Designing a minibinder against a Rhizobium cyclase domain protein

The target was an adenylate/guanylate cyclase domain-containing protein from Rhizobium, possibly a single domain of it: MTVEKPPRSGPSPEEQARIYARRQRERYRFDSSKIARAENVYVAWIDLMGAGHLMSVSLEKPANALVRLHMAVEHAIAKKTSIETLPINDGVFILSQHKSDIEQVVRSVMIDLSSIFISTPDPQNKVLLRGGIAFGPVYRGEAIAAGLAAGKREKHKEALSRVAFGPAIIQAYREEGAAPPYGIAVHESARSFAPPARRLSL

The starting design was an 84-residue minibinder: KRYIFNYIFVMDGDKIIDQNFFFYDPDPKKAYEANREYYKKKFKDDPKKLKQVEEMLDAMYEEYKKNPPKVPPDEVEVLSLDED

Backbone model:
């Protein structure tokens, strides 16, 4: 029986909660004023159409379509070090400072998925794509990592290298809604990407 | 304004045998019907290729009907297509 000692000299449950909360805030401290400048890049968002319909039929059919999209993207960028990609479920962001990179990759993916469409015998397994293109600032992982405490940058460097955000990302994603099936909508921010008033060059 | 482009590719295995940039049109049913007629003439002697193109055009039009583009027509720059 600990009758003569003061009630436990350690922190109360309320104090323990405050200490824990403070430690969590310090552990996750981030200084947004130290983030490096965003880079202006072209962003394409490509997304599979009808993924929700495929999921209403089976889980395997969405998986097949998803893998085929990402394999087509990997094929399109295989020898291009100036292109970054961010695959997300049944879609992918494609980023480059060079509009010709975006044009070539988008065209290559659309060619490959056309071939897959033709070679897919069951109509219910056929998929189409659509997408959007925008231009503008994007923060990349290295620029974001500058907001972390110096001792934590290396620890989280790999995870942050896969992060991108910014107005161009959001706009390219939203621009998909303006595209018809197997079409790409180009936001006005990317006007310099615009093809001539007739057929695009092959 | 934004602009919109499409492709359709006609394939034989891994080779492109025809490539056409087509439709955006304020009347997508009219554009779909025009494209079906164009390819019907183009591949009148190649029913296998005609079937491939018709399957893709039909799938594109069915998806259009399910989920039409959400953009006012006056915000889209209309591109002219040169047809042979």
């Amino acid at each position: 029986m600990t009758v003569e000692k003061p009630p436990r000299s350690g922190p109360s449950p309320e104090e323990q909660a405050r200490i824990y909360a403070r430690r969590q805030r310090e552990r996750y401290r981030f200084d947004s004023s130290k983030i490096a400048r965003a880079e202006n890049v072209y962003v394409a968002w490509i997304d599979l159409m009808g993924a929700g319909h495929l999921m209403s039929v089976s889980l395997e059919k969405p998986a097949n379509a998803l893998v085929r999209l990402h394999m087509a993207v990997e094929h399109a960028i295989a020898k291009k070090t100036s292109i970054e990609t961010l695959p997300i479920n049944d879609g992918v962001f494609i980023l480059s400072q060079h509009k010709s990179d975006i044009e070539q990759v988008v065209r290559s993916v659309m060619i490959d998925l056309s071939s897959i469409f033709i070679s897919t015998p069951d109509p219910q397994n056929k998929v189409l794509l659509r997408g959007g293109i925008a231009f503008g600032p994007v923060y990349r992982g290295e620029a974001i990592a500058a907001g972390l405490a110096a001792g934590k940058r290396e620890k989280h460097k790999e995870a942050l290298s896969r992060v991108a955000f910014g107005p161009a990302i959001i706009q390219a994603y939203r621009e998909e809604g303006a595209a018809p099936p197997y079409g790409i909508a180009v936001h006005e921010s990317a006007r310099s990407f615009a093809p001539p008033a007739r057929r695009l060059s092959l | 304004k934004r602009y919109i482009f499409n492709y359709i590719f006609v394939m034989d295995g891994d080779k492109i045998i025809d490539q056409n940039f087509f439709f955006y049109d304020p009347d997508p049913k009219k554009a779909y019907e025009a494209n079906r007629e164009y390819y019907k003439k183009k591949f009148k002697d190649d029913p296998k290729k005609l079937k491939q193109v018709e399957e893709m055009l039909d799938a594109m039009y069915e998806e259009y009907k399910k989920n039409p583009p959400k953009v006012p027509p006056d915000e889209v720059e209309v591109l002219s297509l040169d047809e042979d």

The site included a target helix carrying M110 to I118, a proline-rich loop around P180, and a strand from G183 to V186. The binder faced it with two strands, its second helix and nearby loops. Each mutant was made from, and compared with, the best design so far, called the template. All structures and rankings here were computed, and none has experimental support.

Mutant 1. Y to F at position 7, with M to L at position 56, ranked far lower than the start. Y7, on the first strand, had rested against the target's M110, and M56, on the helix, against its F117 and Y182. The mutant could not be placed reliably on the target, so the contacts could not show whether the lost hydroxyl or the branched leucine mattered.

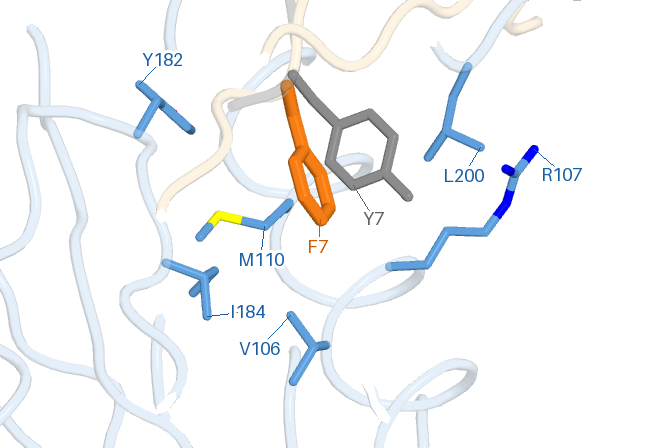
Y to F at position 7 near the target's M110, Y182 and I184, with the old side chain gray, the new one orange and target residues blue. Here and below, any dashes link polar atoms that lie close in one sampled model; the description keeps to bonds found in a majority of the models.

Mutant 2. E to A at position 77 left the ranking essentially unchanged. Neither side chain held a lasting contact from this loop, so the charge appeared dispensable. The starting design remained the template.

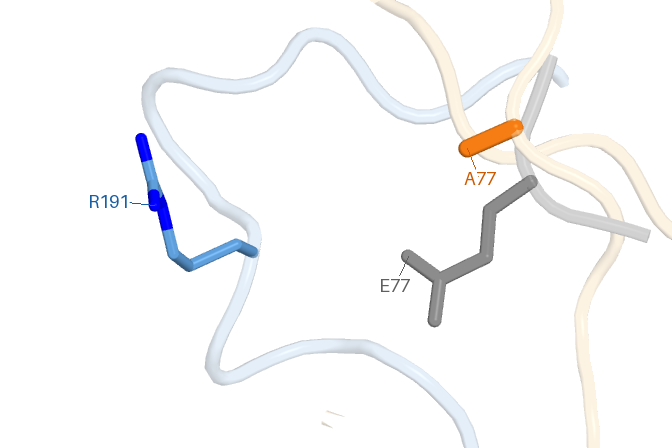
E to A at position 77, with the target's R191.

Mutant 3. With E to L at position 83, the design scored above the template. E83, in the tail, had made no stable contact, whereas leucine lay against the target's R107. Arginine has a hydrocarbon stretch below its charged tip, which may have suited leucine. The binder's N6 also reached the target's P180. This mutant became the template.

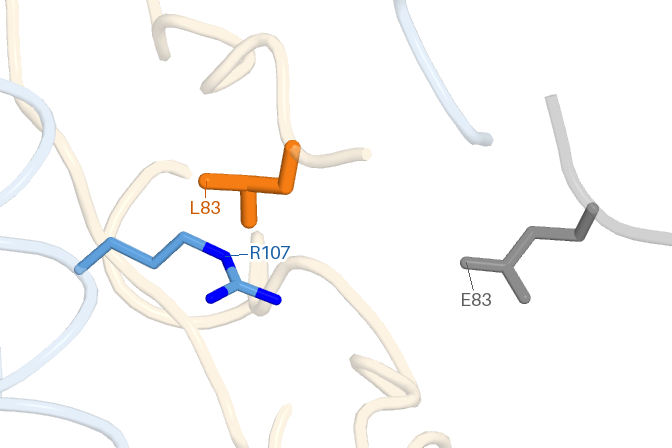
E to L at position 83 beside the target's R107, with the old binder overlaid on the new pose.

Mutant 4. Y to A at position 7 and M to L at position 11 together ranked higher. The pose moved, and A7 formed a backbone hydrogen bond with the target's Y182, where tyrosine had leaned on M110. L11 kept methionine's contacts with the target's S115 and I118 and added S114. A smaller residue at 7 may have let the strand settle closer, though neither change was tested alone. Both were carried forward.

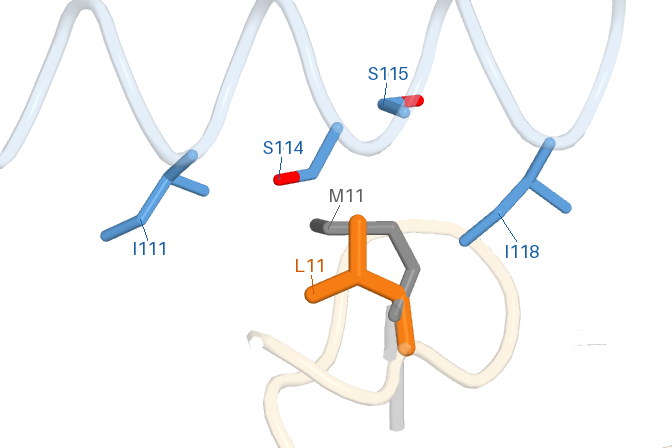
M to L at position 11, with the target's I111, S114, S115 and I118.

Mutant 5. N to Q at position 6, E to L at position 54 and P to D at position 72 scored above the template. Like asparagine, Q6 touched the target's P180 and hydrogen-bonded to the P181 backbone, but it also reached Y182 and G183. Its extra methylene offered a plausible explanation, although positions 54 and 72, which had no persistent target contact before or after, could have helped indirectly. All three entered the template.

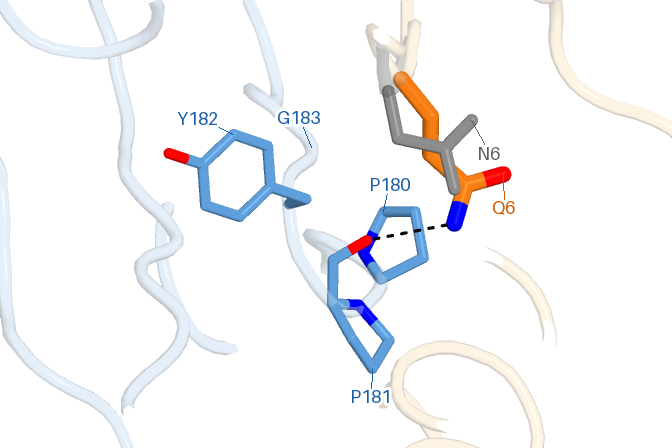
N to Q at position 6, with the target's P180, P181, Y182 and G183.

Mutant 6. Y to E at position 3, L to R at position 11 and Q to N at position 19 ranked much lower. In a shifted pose, E3 retained the backbone bond to the target's V186 but lost tyrosine's packing on A194 and P195. R11 only grazed the target helix that leucine had covered, and the shorter N19, on the second strand, lost glutamine's hydrogen bond to the target's R107. Any of these losses could have contributed.

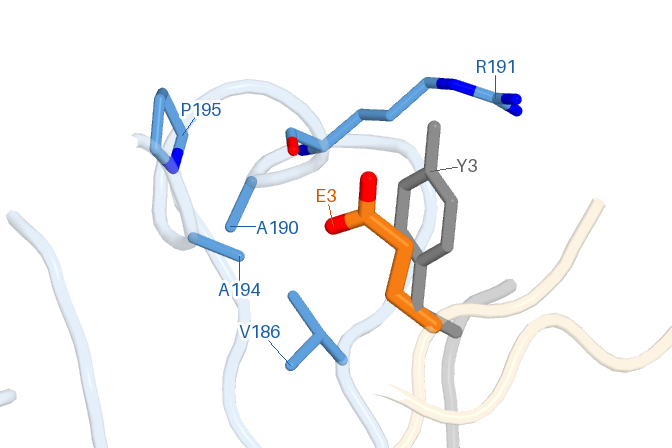
Y to E at position 3, with the target's V186, R191, A194 and P195.

Mutant 7. Y to Q at position 64, with L to I at position 79, scored about level with the template, which was retained. Tyrosine had covered the target's P180 and P181, and glutamine reached only P181. Position 79 had no regular contact either way. New hydrogen bonds from the binder's Y3 to the target backbone may have offset the loss.

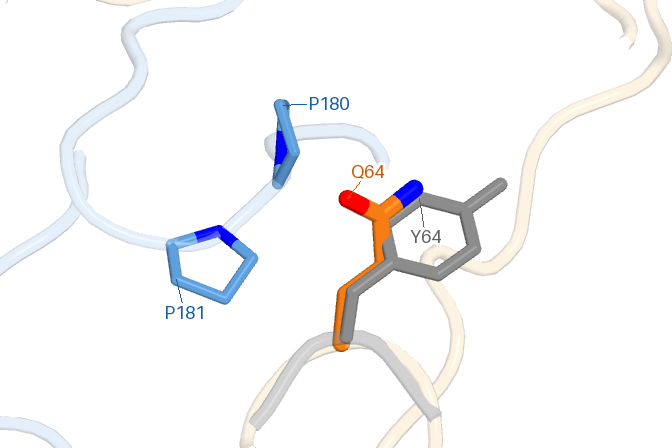
Y to Q at position 64, with the target's P180 and P181.

Mutant 8. The combination of I to L at position 4, Q to R at position 19 and E to S at position 63 scored far below the template. The binder shifted, and L4 lost isoleucine's contact with the target's A178. R19 gave up the bond to the target's R107, where like charges might repel. The short S63 kept the target's P181 but no longer reached M49 or L128.

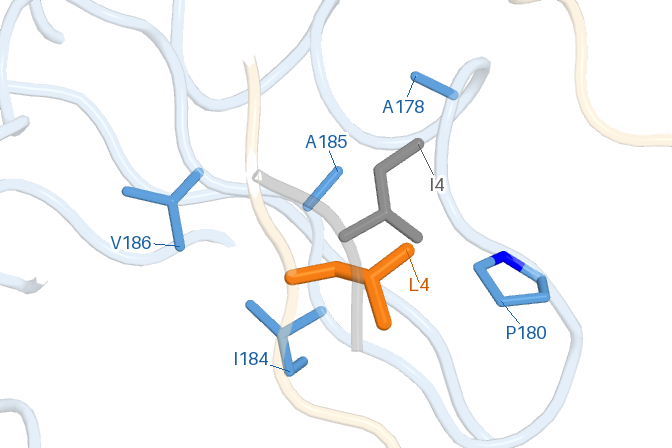
I to L at position 4, with the target's A178, P180 and A185.

Mutant 9. On its own, L to I at position 79 ranked neither higher nor lower to any real degree. Neither isomer engaged the target consistently from this loop, and the template stood.

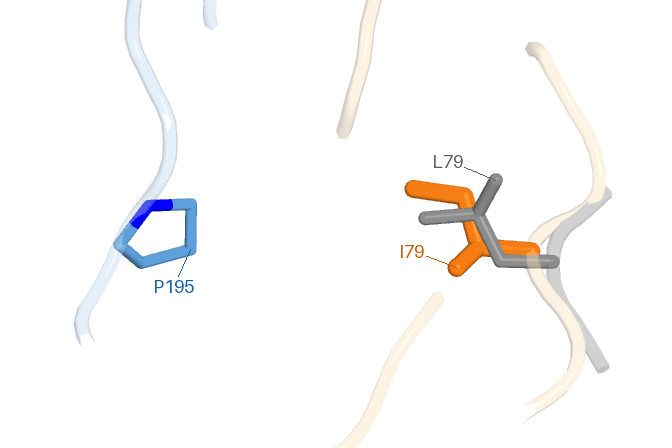
L to I at position 79, with the target's P195.

Mutant 10. R to L at position 2, F to K at position 21 and D to R at position 82 ranked far lower. Leucine still touched the target's E175 but could not form arginine's salt bridge with it. K21 lost phenylalanine's faint contact with the target's R199. R82 gained a backbone hydrogen bond to the target's R107, where aspartate had no lasting contact, but in the altered pose this did not compensate.

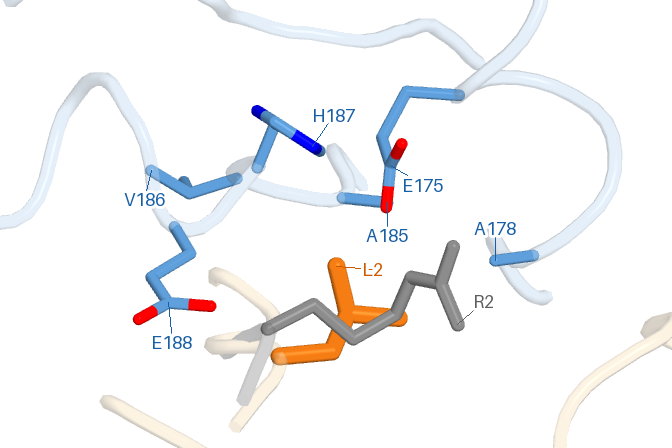
R to L at position 2, with the target's E175, A178, A185 and V186.

Mutant 11. I to R at position 4, F to T at position 5 and N to Q at position 20 scored well below the template. The pose changed: R4 lost the target's A178 and P180, T5 lost P195, and Q20 lost a marginal contact with R199. The backbone bond from position 5 to the target's I184 survived, suggesting that strand pairing was insufficient without hydrophobic side chains around it.

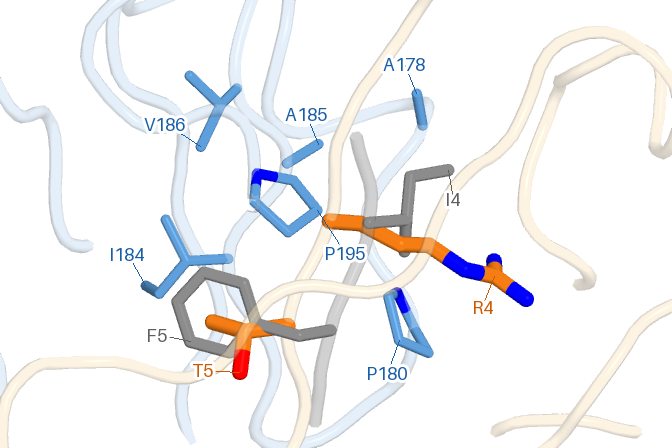
I to R at position 4 and F to T at position 5, with the target's A178, P180, I184, A185 and P195.

Mutant 12. A single change, Q to W at position 19, ranked far lower. Glutamine's hydrogen bond to the target's R107 disappeared, and the bulky ring found no stable partner. Asparagine and arginine had lost the same bond in mutants 6 and 8, so glutamine's reach and neutral amide probably both mattered.

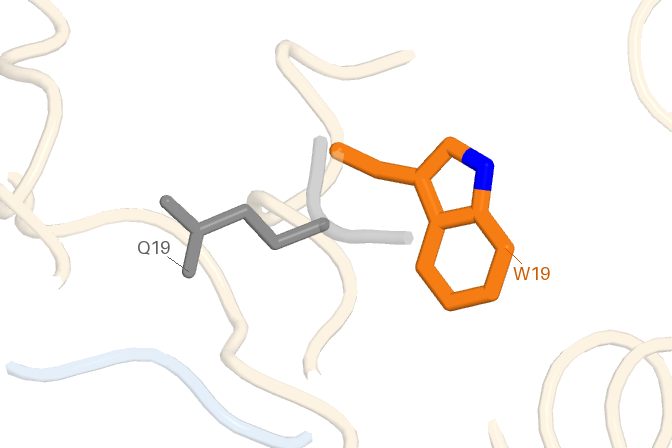
Q to W at position 19, with the old binder overlaid on the new pose and no target residue near enough to draw.

Mutant 13. With R to M at position 2, Q to S at position 6 and I to D at position 16, the design scored far below the template. M2 lost the salt bridge to the target's E175. S6 bonded to the target's Y182 backbone but gave up glutamine's packing along that loop. D16 put a charge where isoleucine had met the target's hydrophobic I111, and that contact vanished. The pose moved, and no single cause could be separated.

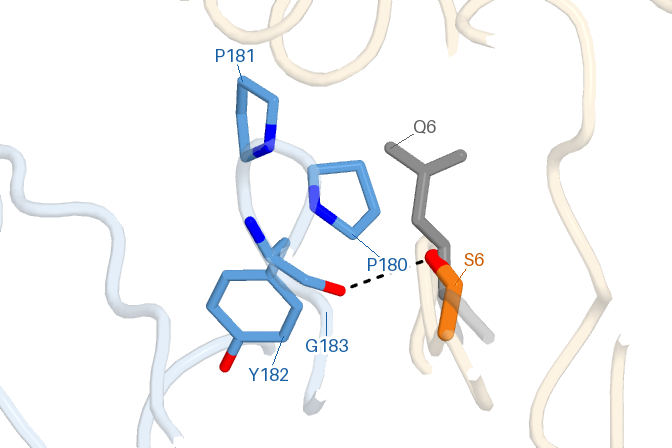
Q to S at position 6, with the target's P180, P181, Y182 and G183.

Mutant 14. P to V at position 69 made little difference to the ranking and was not kept. Proline had touched the target's A178, A179 and P180, and valine touched only A178. The binder's K70 also lost its backbone bond to the target's G177, so these loop contacts seemed to contribute little.

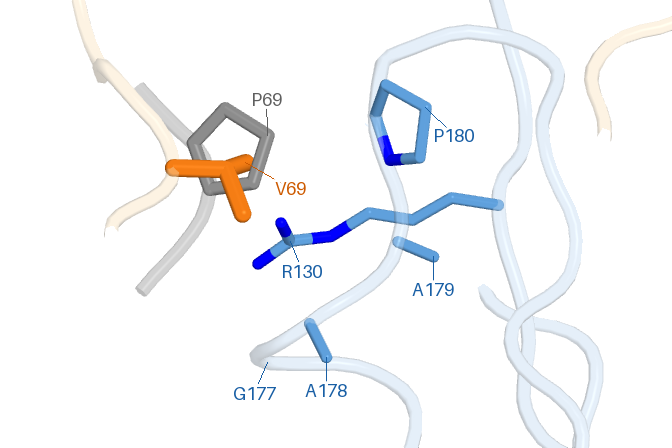
P to V at position 69, with the target's G177, A178, A179 and P180.

Mutant 15. A to L at position 59, M to A at position 60 and E to D at position 63 ranked much lower. On the helix, L59 added the target's K126 to its F117 contact, and D63 added a salt bridge with R130. However, A60 lost methionine's packing on the target's L128 and Y182, and the binder moved. Lost hydrophobic filling, or crowding by leucine, may have outweighed the new charge pair.

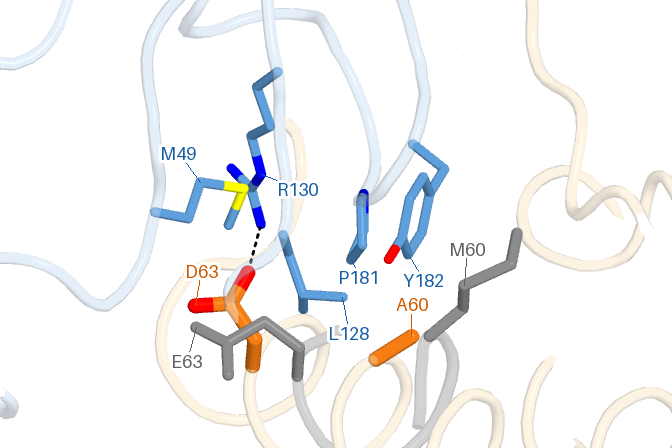
E to D at position 63 and M to A at position 60, with the target's M49, L128, R130, P181 and Y182.

Mutant 16. F to K at position 22, with Y to Q at position 64, scored far below the template. Q64 again lost the target's P180, but that had been tolerated in mutant 7, which pointed toward position 22. Neither residue there held a target contact, so the shifted pose might have reflected a disturbance within the binder's own fold.

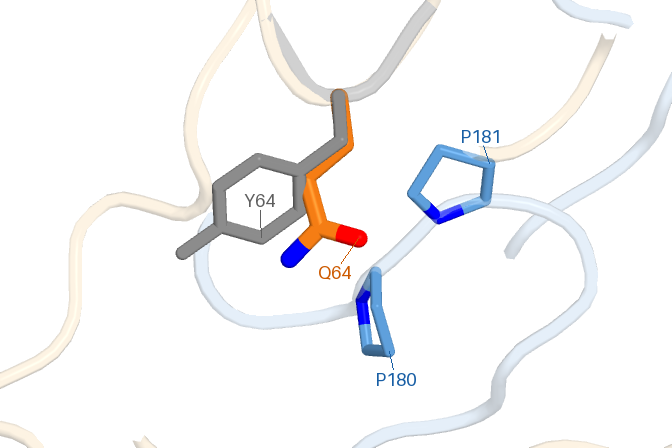
Y to Q at position 64, shown with the target's P180 and P181.

Mutant 17. A to L at position 7 and K to L at position 70 ranked far lower. L7 kept alanine's contacts with the target's M110 and Y182, and L70 kept the backbone bond to G177, so local contacts did not explain the result. The pose shifted, however, and the binder's K1, I4 and F5 each lost a contact. Extra bulk at 7 may have displaced the strand, though the change at 70 could not be excluded.

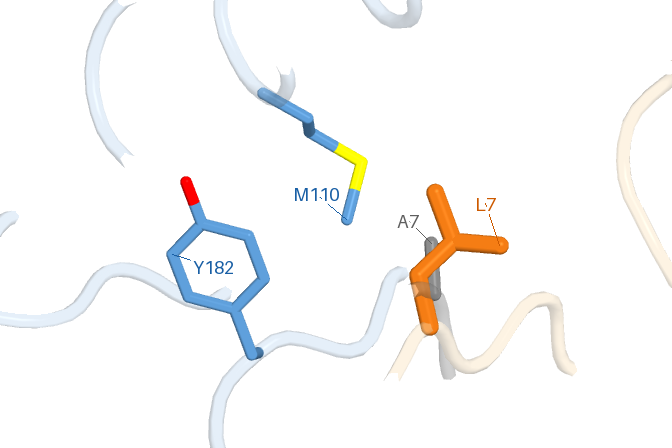
A to L at position 7, with the target's M110 and Y182.

The best design was mutant 5, which carried Q6, A7, L11, L54, D72 and L83 and ranked far higher than the start, with a confidently predicted interface: KRYIFQAIFVLDGDKIIDQNFFFYDPDPKKAYEANREYYKKKFKDDPKKLKQVLEMLDAMYEEYKKNPPKVDPDEVEVLSLDLD

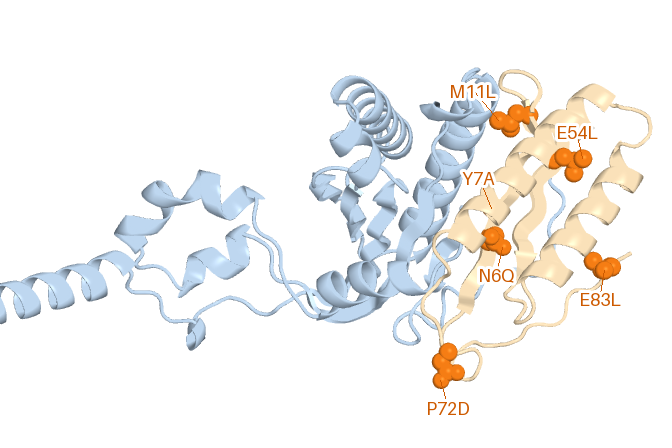
The final complex, with the target pale blue, the binder pale orange and side chains that differ from the start as orange spheres.

The predictions favored a first strand paired with the target's Y182, I184 and V186 through binder positions 7, 5 and 3. Around that pairing they favored hydrophobic Y3, I4 and F5, glutamine at 6 and a small residue at 7. The target helix was covered by the binder's F9, L11 and I16, while M56 and M60 filled the patch around the target's F117, L128 and Y182. Two polar contacts accompanied these: binder R2 with target E175, and binder Q19 with target R107. Leucine at 83 helped, although its R107 contact did not persist in the final model.

The predictions disfavored charge at 3, 4, 11, 16 or 22, loss of the positive charge at 2, shrinking 60 and replacing Q19. Apart from Q19, those warnings came from combined changes and remained inferences. Positions 64, 69, 77 and 79 tolerated the substitutions tried, with the doubt left at 64 by mutant 16.